# Antibody variants against a putative gamma-glutamylcyclotransferase

Our target is a putative gamma-glutamylcyclotransferase from a Verrucomicrobiales bacterium: MSCTSEDWTIGIKIARQPYKMNLFIYGTLMVPKIWDTVTLCPDPVSIPGELFHHRIQRVKHGDFPAIVADPDSPSPIPGLVIQNVSVAALDRLDQYEDEFYERVSVSIITEKSTIEAQVYRVPLELANEILSTDLWSLEWFEEEALERYWNRLFA

Our starting antibody Fv, numbered sequentially along each chain: VH: QVQLQESGPGLVKPSQTLSLSCTVSGGSVSKSFYKWSWIRQYPGKGLEWIGYIFSGGKTNYNPSLKSRITISQHTSENQFSLKLNSVTVADTAVYYCARQPTAKPIGGAIDIWGQGTMVTVSS VL: QSVLTQPPSASGSPGQSVTISCTGTSSDVGNFNLMSWYQHHPGKAPKLIISENNKRPSGVPDRFSGSKSGNTASLTVSGLQAEDEAEYYCSSGGIGKQLVFGGGTKLTVL

The predicted pose of the binder on its target:
Amino acid sequence: MSCTSEDWTIGIKIARQPYKMNLFIYGTLMVPKIWDTVTLCPDPVSIPGELFHHRIQRVKHGDFPAIVADPDSPSPIPGLVIQNVSVAALDRLDQYEDEFYERVSVSIITEKSTIEAQVYRVPLELANEILSTDLWSLEWFEEEALERYWNRLFA
Amino acid sequence: QVQLQESGPGLVKPSQTLSLSCTVSGGSVSKSFYKWSWIRQYPGKGLEWIGYIFSGGKTNYNPSLKSRITISQHTSENQFSLKLNSVTVADTAVYYCARQPTAKPIGGAIDIWGQGTMVTVSS
Amino acid sequence: QSVLTQPPSASGSPGQSVTISCTGTSSDVGNFNLMSWYQHHPGKAPKLIISENNKRPSGVPDRFSGSKSGNTASLTVSGLQAEDEAEYYCSSGGIGKQLVFGGGTKLTVL
Repeated sequence: MSCTSEDWTIGIKIARQPYKMNLFIYGTLMVPKIWDTVTLCPDPVSIPGELFHHRIQRVKHGDFPAIVADPDSPSPIPGLVIQNVSVAALDRLDQYEDEFYERVSVSIITEKSTIEAQVYRVPLELANEILSTDLWSLEWFEEEALERYWNRLFA
Repeated sequence: QVQLQESGPGLVKPSQTLSLSCTVSGGSVSKSFYKWSWIRQYPGKGLEWIGYIFSGGKTNYNPSLKSRITISQHTSENQFSLKLNSVTVADTAVYYCARQPTAKPIGGAIDIWGQGTMVTVSS
Repeated sequence: QSVLTQPPSASGSPGQSVTISCTGTSSDVGNFNLMSWYQHHPGKAPKLIISENNKRPSGVPDRFSGSKSGNTASLTVSGLQAEDEAEYYCSSGGIGKQLVFGGGTKLTVL
């Protein structure tokens, strides 16, 4: 299992794939054992960051969160920018995330700079069907839901 | 109760396009927690997943058939459809439409199947 | 390529129990895949009998049970009845959110 992208020669052009795919994570993937199991790429290079103009809520009937664009949100969403996500890891991440997520580009504010990354979010037109009114937090998830979430997926 | 019913021709000539529709009743094809799927069964063989469409138009196709498949959503008729181009005798099968709830991390089980429609490809 | 392997046939007498296995690779069964089972009587639509490894949908008799251990899912039919004679398919998600089926097991009630 490999976490690195390798350069290719296909006889046309790209001797290497575009290496930088930054991913902002904010939900269940913040738990290292979930990330490791989903991607098969433990100990990723990560930078703390915040996503503005979005809100986070628990998905209806689930223990996991989703975010939606919300220009008026008073609070940023904390998370991690994972750098250099490989094509293989991204394929596994796309498999892990439900179909109602879109993967889109966003700007993440970090201590030193703004970093462009992709994020899994719910399109605004689906928000009312997908999101509950319950708040979601990593603390709540780790304390109250992680064991059953893990056991459902990996037991 | 949600029900699914396939419709389309039972006989198609080689090299033509197979076109099938699935009518959804008792529910909506545009609901956001469902994938609307096509599956087929060869005579005397097992099941093969063809592909699905998610509400909003996102599609996913079996790689072995991808170049020949189009799955479309027809919200005003509450239907979704399958087109399979350039058919051969090998495409003779019973075709099912199906509803598949979304589920993390992998797509959910098919909870509702259509009755199936036999399609024969013959010259 | 992901493959779910089932025995082609299984049999039992009325009242007995039969277990049908479904074995895949770690990417199909052992990691985060959730297994389902379908019963298919010829001429009818397939019917979901087990989802998420061991959950029975409403209306499925409790003599059907499912389990998963490592890369192997199992369907157990206890208290066999004549109506249980059917084809049984396991299924899971595959790479790229594909839906993968096992080859099917023809269950004969003797």

Every structure and outcome here comes from computation, and none has been measured by experiment.

## Heavy S32Y

We begin in CDR-H1, where heavy S32 hydrogen-bonds to target E129 and rests against both E129 and I130. With tyrosine in its place, predicted binding is reduced. The design has no reliable pose, so we can only suspect that the ring is awkward to fit beside this target helix. The start remains the incumbent.

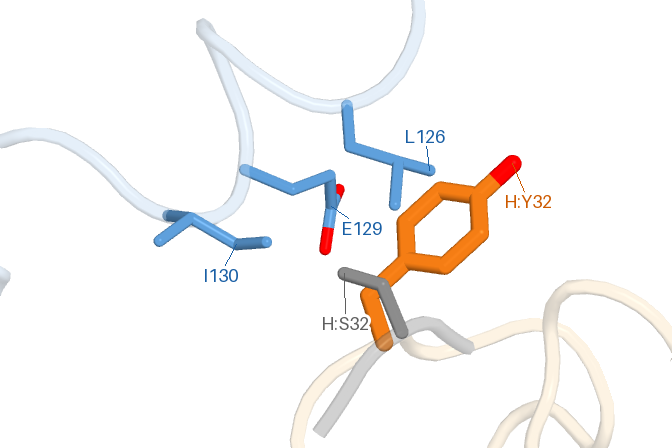
Heavy S32Y with target L126, E129 and I130, showing the old side chain in gray, the new in orange and target residues in blue. The close-ups each come from a single predicted structure, whose polar contacts are dashed; the text follows the consensus of the predictions, so the two can differ.

## Heavy Y52K

In CDR-H2, heavy Y52 lies against target E99 and hydrogen-bonds to it. Make it lysine, and the modelled interface deteriorates. The new lysine forms a salt bridge with E99, as does heavy K35, but heavy K58 loses its own. Another positive charge may simply compete for an acid already surrounded by lysines.

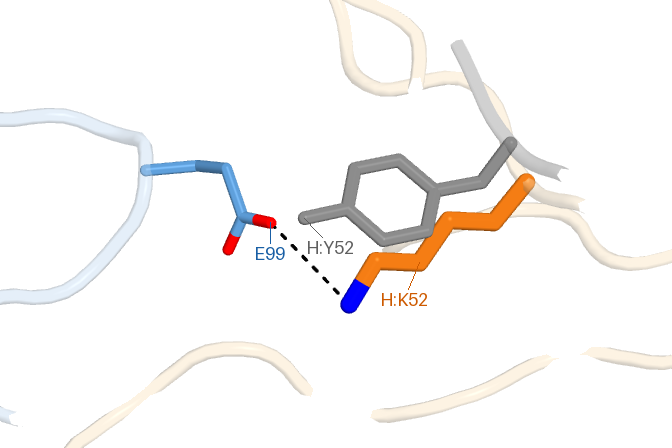
Heavy Y52K with target E99.

## Heavy F54R

Nearby, arginine replaces heavy F54, whose ring touches target loop residues E99 and F100. This mutation is predicted to be strongly deleterious. The pose is too uncertain to assign new contacts, though losing a hydrophobic ring is a plausible cause.

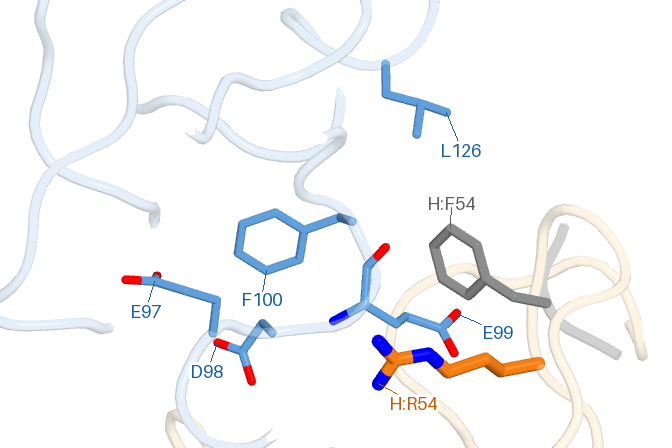
Heavy F54R with target E97, D98, E99, F100 and L126.

## Heavy S32A

Back at heavy S32, alanine removes the hydroxyl from a residue that contacts target E129 and I130. The modelled interface improves, and this design becomes the incumbent. Alanine touches both residues and hydrogen-bonds to E129 through its backbone, while heavy F54 now reaches target L126. A small nonpolar side chain probably lets the loop settle against the helix.

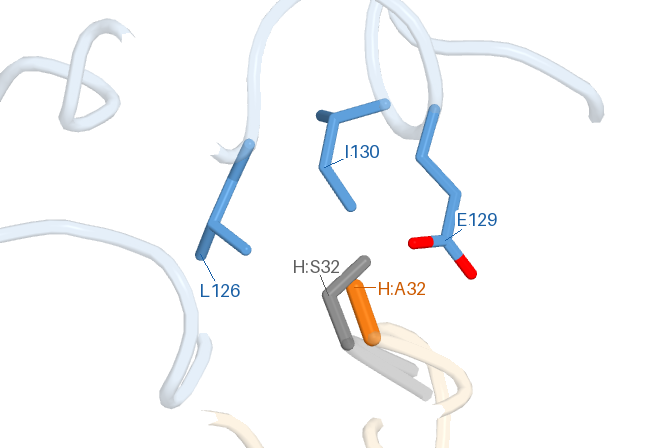
Heavy S32A beside target L126, E129 and I130.

## Heavy K58E

Now consider a charge reversal. Heavy K58 lies along target E99, forming a salt bridge with its side chain and a hydrogen bond with its backbone. The glutamate design is inferior by the score. Heavy E58 makes no lasting contact with the target, and heavy Y52 also loses its hold on E99. Repulsion between the acids is the likely explanation.

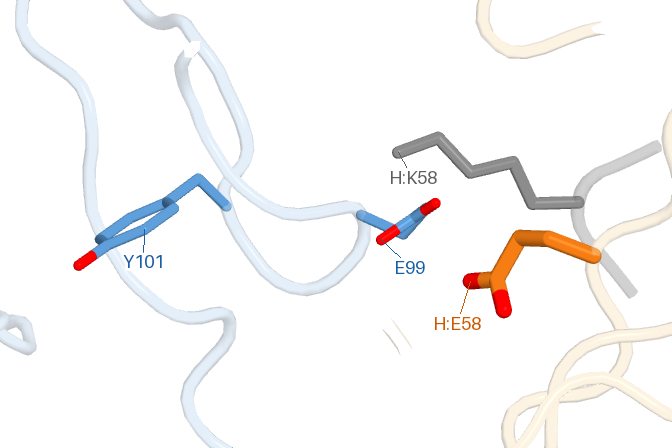
Heavy K58E with target E99 and Y101.

## Light K97T

In CDR-L3, light K97 also forms a salt bridge with target E99, besides touching Q95 and hydrogen-bonding to the target backbone at E97 and D98. What happens with threonine? Predicted binding is essentially unchanged, and the incumbent keeps its lysine. Threonine only grazes E99, but new contacts may compensate, including hydrogen bonds from heavy K58 to the backbone of target Y101 and between the heavy A103 backbone and target R152.

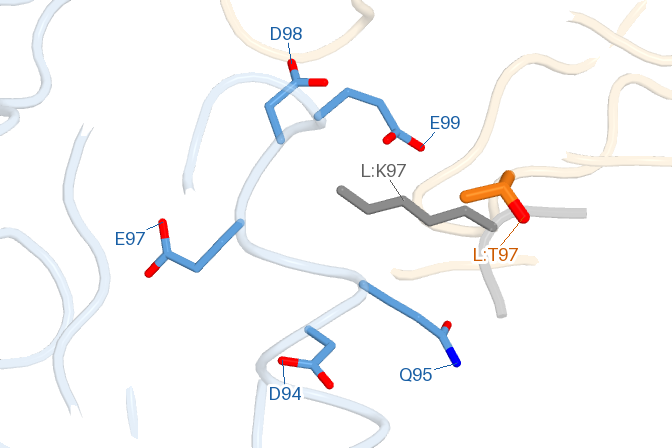
Light K97T among target D94, Q95, E97, D98 and E99.

## Heavy F54L

In the incumbent, heavy F54 touches target E99, F100 and L126. Leucine keeps the position hydrophobic without the ring. Predicted binding is reduced. Of those partners leucine retains only E99, and heavy Y52 loses its contacts with that glutamate. The broader phenylalanine seems better able to span the target's loop and helix.

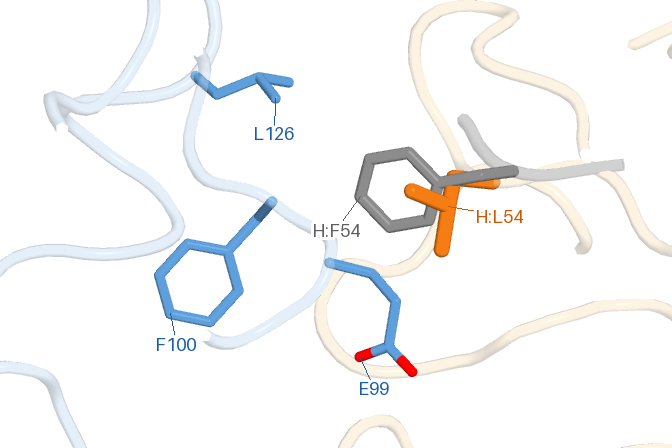
Heavy F54L with target E99, F100 and L126.

## Heavy K31S

Next, serine replaces heavy K31, a CDR-H1 residue that only brushes target E129. The design is superior by the score, so we carry this mutation forward with heavy S32A. Serine hydrogen-bonds to E129, heavy A32 gains contact with target L126, and heavy K35 forms a salt bridge with target D98. Some contacts go, including that of heavy F54 with target F100. A short hydrogen-bond donor may suit this spot better than a long, flexible lysine, though the surrounding adjustments could matter too.

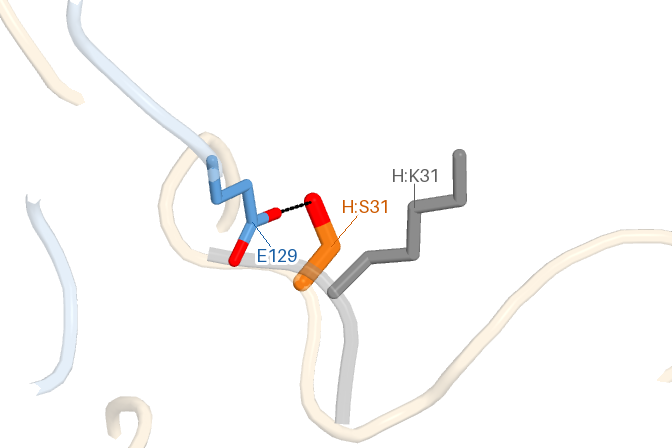
Heavy K31S beside target E129.

## Light N31D

Over in CDR-L1, light N31 makes glancing contact with target T37, L40 and F154. Changing it to aspartate is predicted to be deleterious. The aspartate gains a salt bridge with target R92, but the backbone of light G96 loses its hydrogen bond to target D91. Perhaps the new ion pair cannot repay that loss and the cost of taking a charge partly out of water.

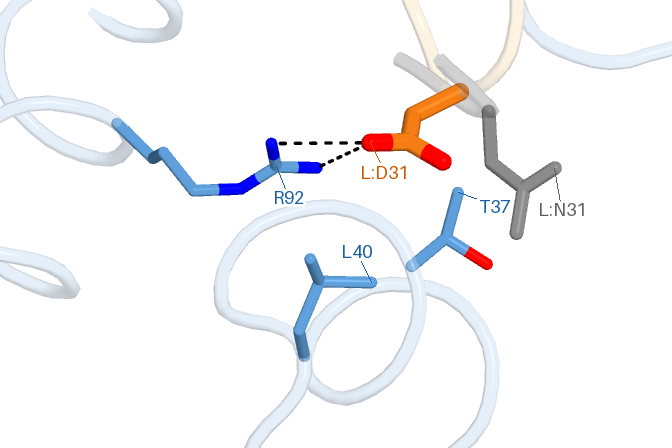
Light N31D with target T37, L40 and R92.

## Heavy A32V

Heavy A32 now sits against target L126, E129 and I130, with its backbone bonded to E129. Valine adds two methyl groups. The modelled interface deteriorates sharply. Valine still touches L126 and E129, but the hydrogen bond and the I130 contact disappear, and heavy F54 parts from L126. Branching so near the backbone probably prevents a close fit.

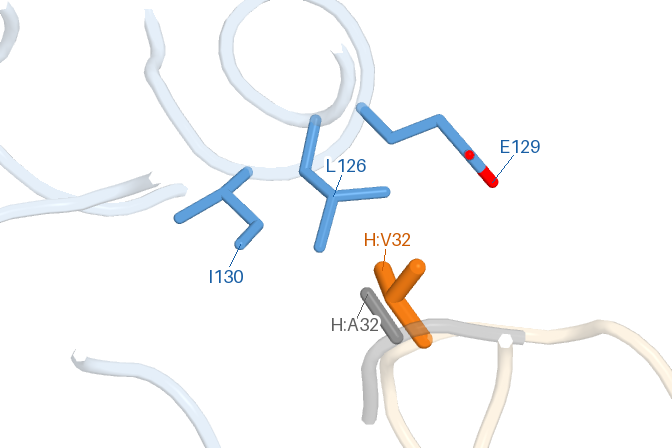
Heavy A32V with target L126, E129 and I130.

## Heavy A32Y

Take that same alanine, against target L126, E129 and I130, and substitute tyrosine. The result is inferior to the incumbent by the score. Tyrosine reaches target F100, P123, L126 and I130 and hydrogen-bonds to the F100 backbone. However, it gives up E129, and heavy F54 again loses L126. The extra reach apparently does not make up for the arrangement that alanine allows.

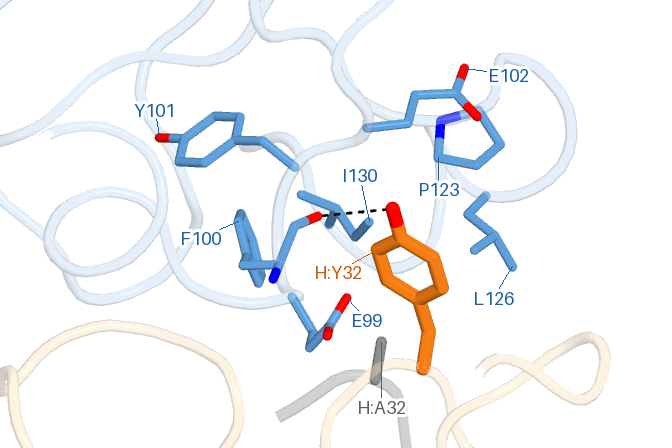
Heavy A32Y among target residues including F100, P123, L126 and I130.

## Heavy F54K

We return to heavy F54, currently touching target E99 and L126, and put lysine there. Predicted binding is greatly reduced. Lysine forms a salt bridge with target D98, the pose shifts, and heavy Y52 switches its hydrogen bond from E99 to D98. Together with arginine and leucine, this suggests that the position needs aromatic packing, despite the acids around it.

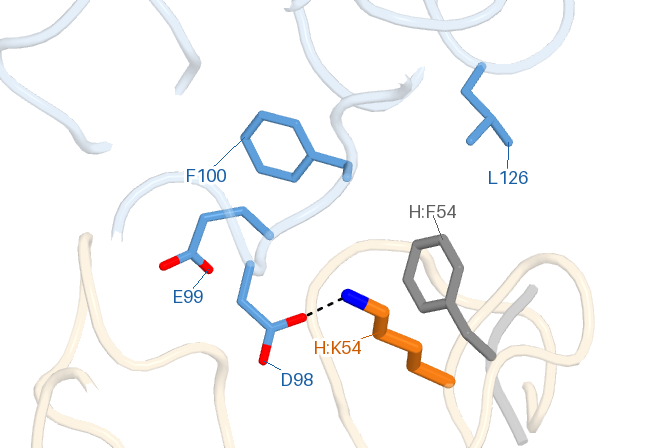
Heavy F54K with target D98, E99, F100 and L126.

## Light E52R

In CDR-L2, light E52 forms a salt bridge with target R152, and mutation to arginine reverses its charge. Predicted binding is improved, giving us a new incumbent. The arginine hydrogen-bonds to the backbone of R152 and lies against target L153, while heavy I106 loses contact with target Y96. A long side chain that offers both a hydrogen bond and packing may be worth more here than the original ion pair.

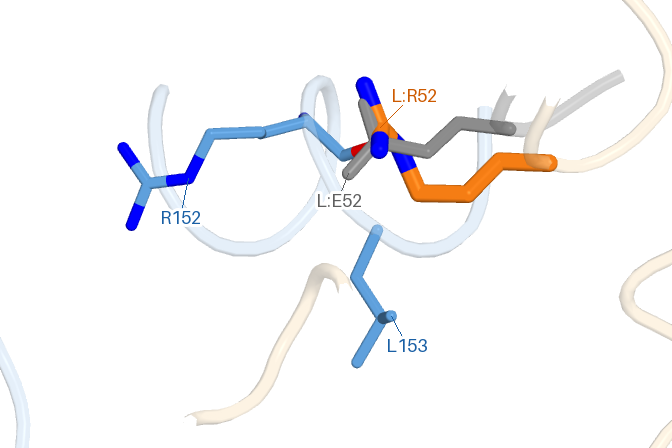
Light E52R beside target R152 and L153.

## Light I95G

Light I95, in CDR-L3, rests against target D91. Glycine removes its side chain entirely. This design is far inferior by the score. Glycine only skims target Q95, heavy A103 loses contact with target F100, and light R52 comes away from target L153. Isoleucine may both supply packing and steady a loop that helps position the rest of the antibody.

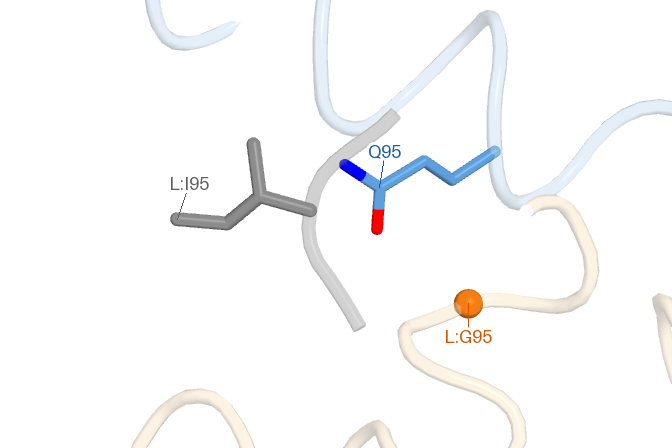
Light I95G with target Q95, the old binder being laid onto the new pose.

## Heavy K31S, heavy S32A and light E52R together

The best design overall carries these three mutations: VH: QVQLQESGPGLVKPSQTLSLSCTVSGGSVSSAFYKWSWIRQYPGKGLEWIGYIFSGGKTNYNPSLKSRITISQHTSENQFSLKLNSVTVADTAVYYCARQPTAKPIGGAIDIWGQGTMVTVSS VL: QSVLTQPPSASGSPGQSVTISCTGTSSDVGNFNLMSWYQHHPGKAPKLIISRNNKRPSGVPDRFSGSKSGNTASLTVSGLQAEDEAEYYCSSGGIGKQLVFGGGTKLTVL

It is far superior to the start by the score, and its interface is predicted with confidence.

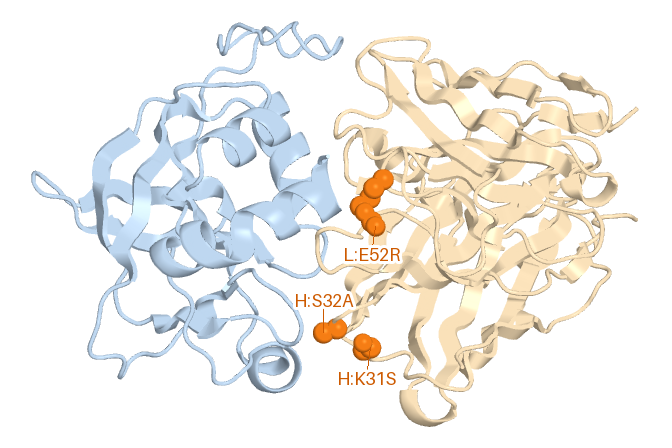
The whole final complex, with the target pale blue, the binder pale orange and side chains that differ from the start as orange spheres.

So what does this target want? Around its acidic loop, the predictions favor tyrosine at heavy 52, phenylalanine at heavy 54 and lysine at heavy 58, all meeting target E99. Light K97 joins them but can give way to threonine. Heavy K35 and K104 pair with target D98 and E97, respectively, and light F32 touches target V38, Y96 and F154, though no design tests these three positions.

Beside target L126, E129 and I130, the predictions favor small residues: alanine at heavy 32 and serine at heavy 31, although the serine's hydrogen bond is not evident in the final model. They also favor arginine at light 52, reaching the target backbone at R152, and isoleucine at light 95 against target D91.

They argue against branching or bulk at heavy 32, positive charges in place of the CDR-H2 aromatics, acids at heavy 58 or light 31, and glycine at light 95. In these models, a new salt bridge always has to be weighed against the contacts it displaces.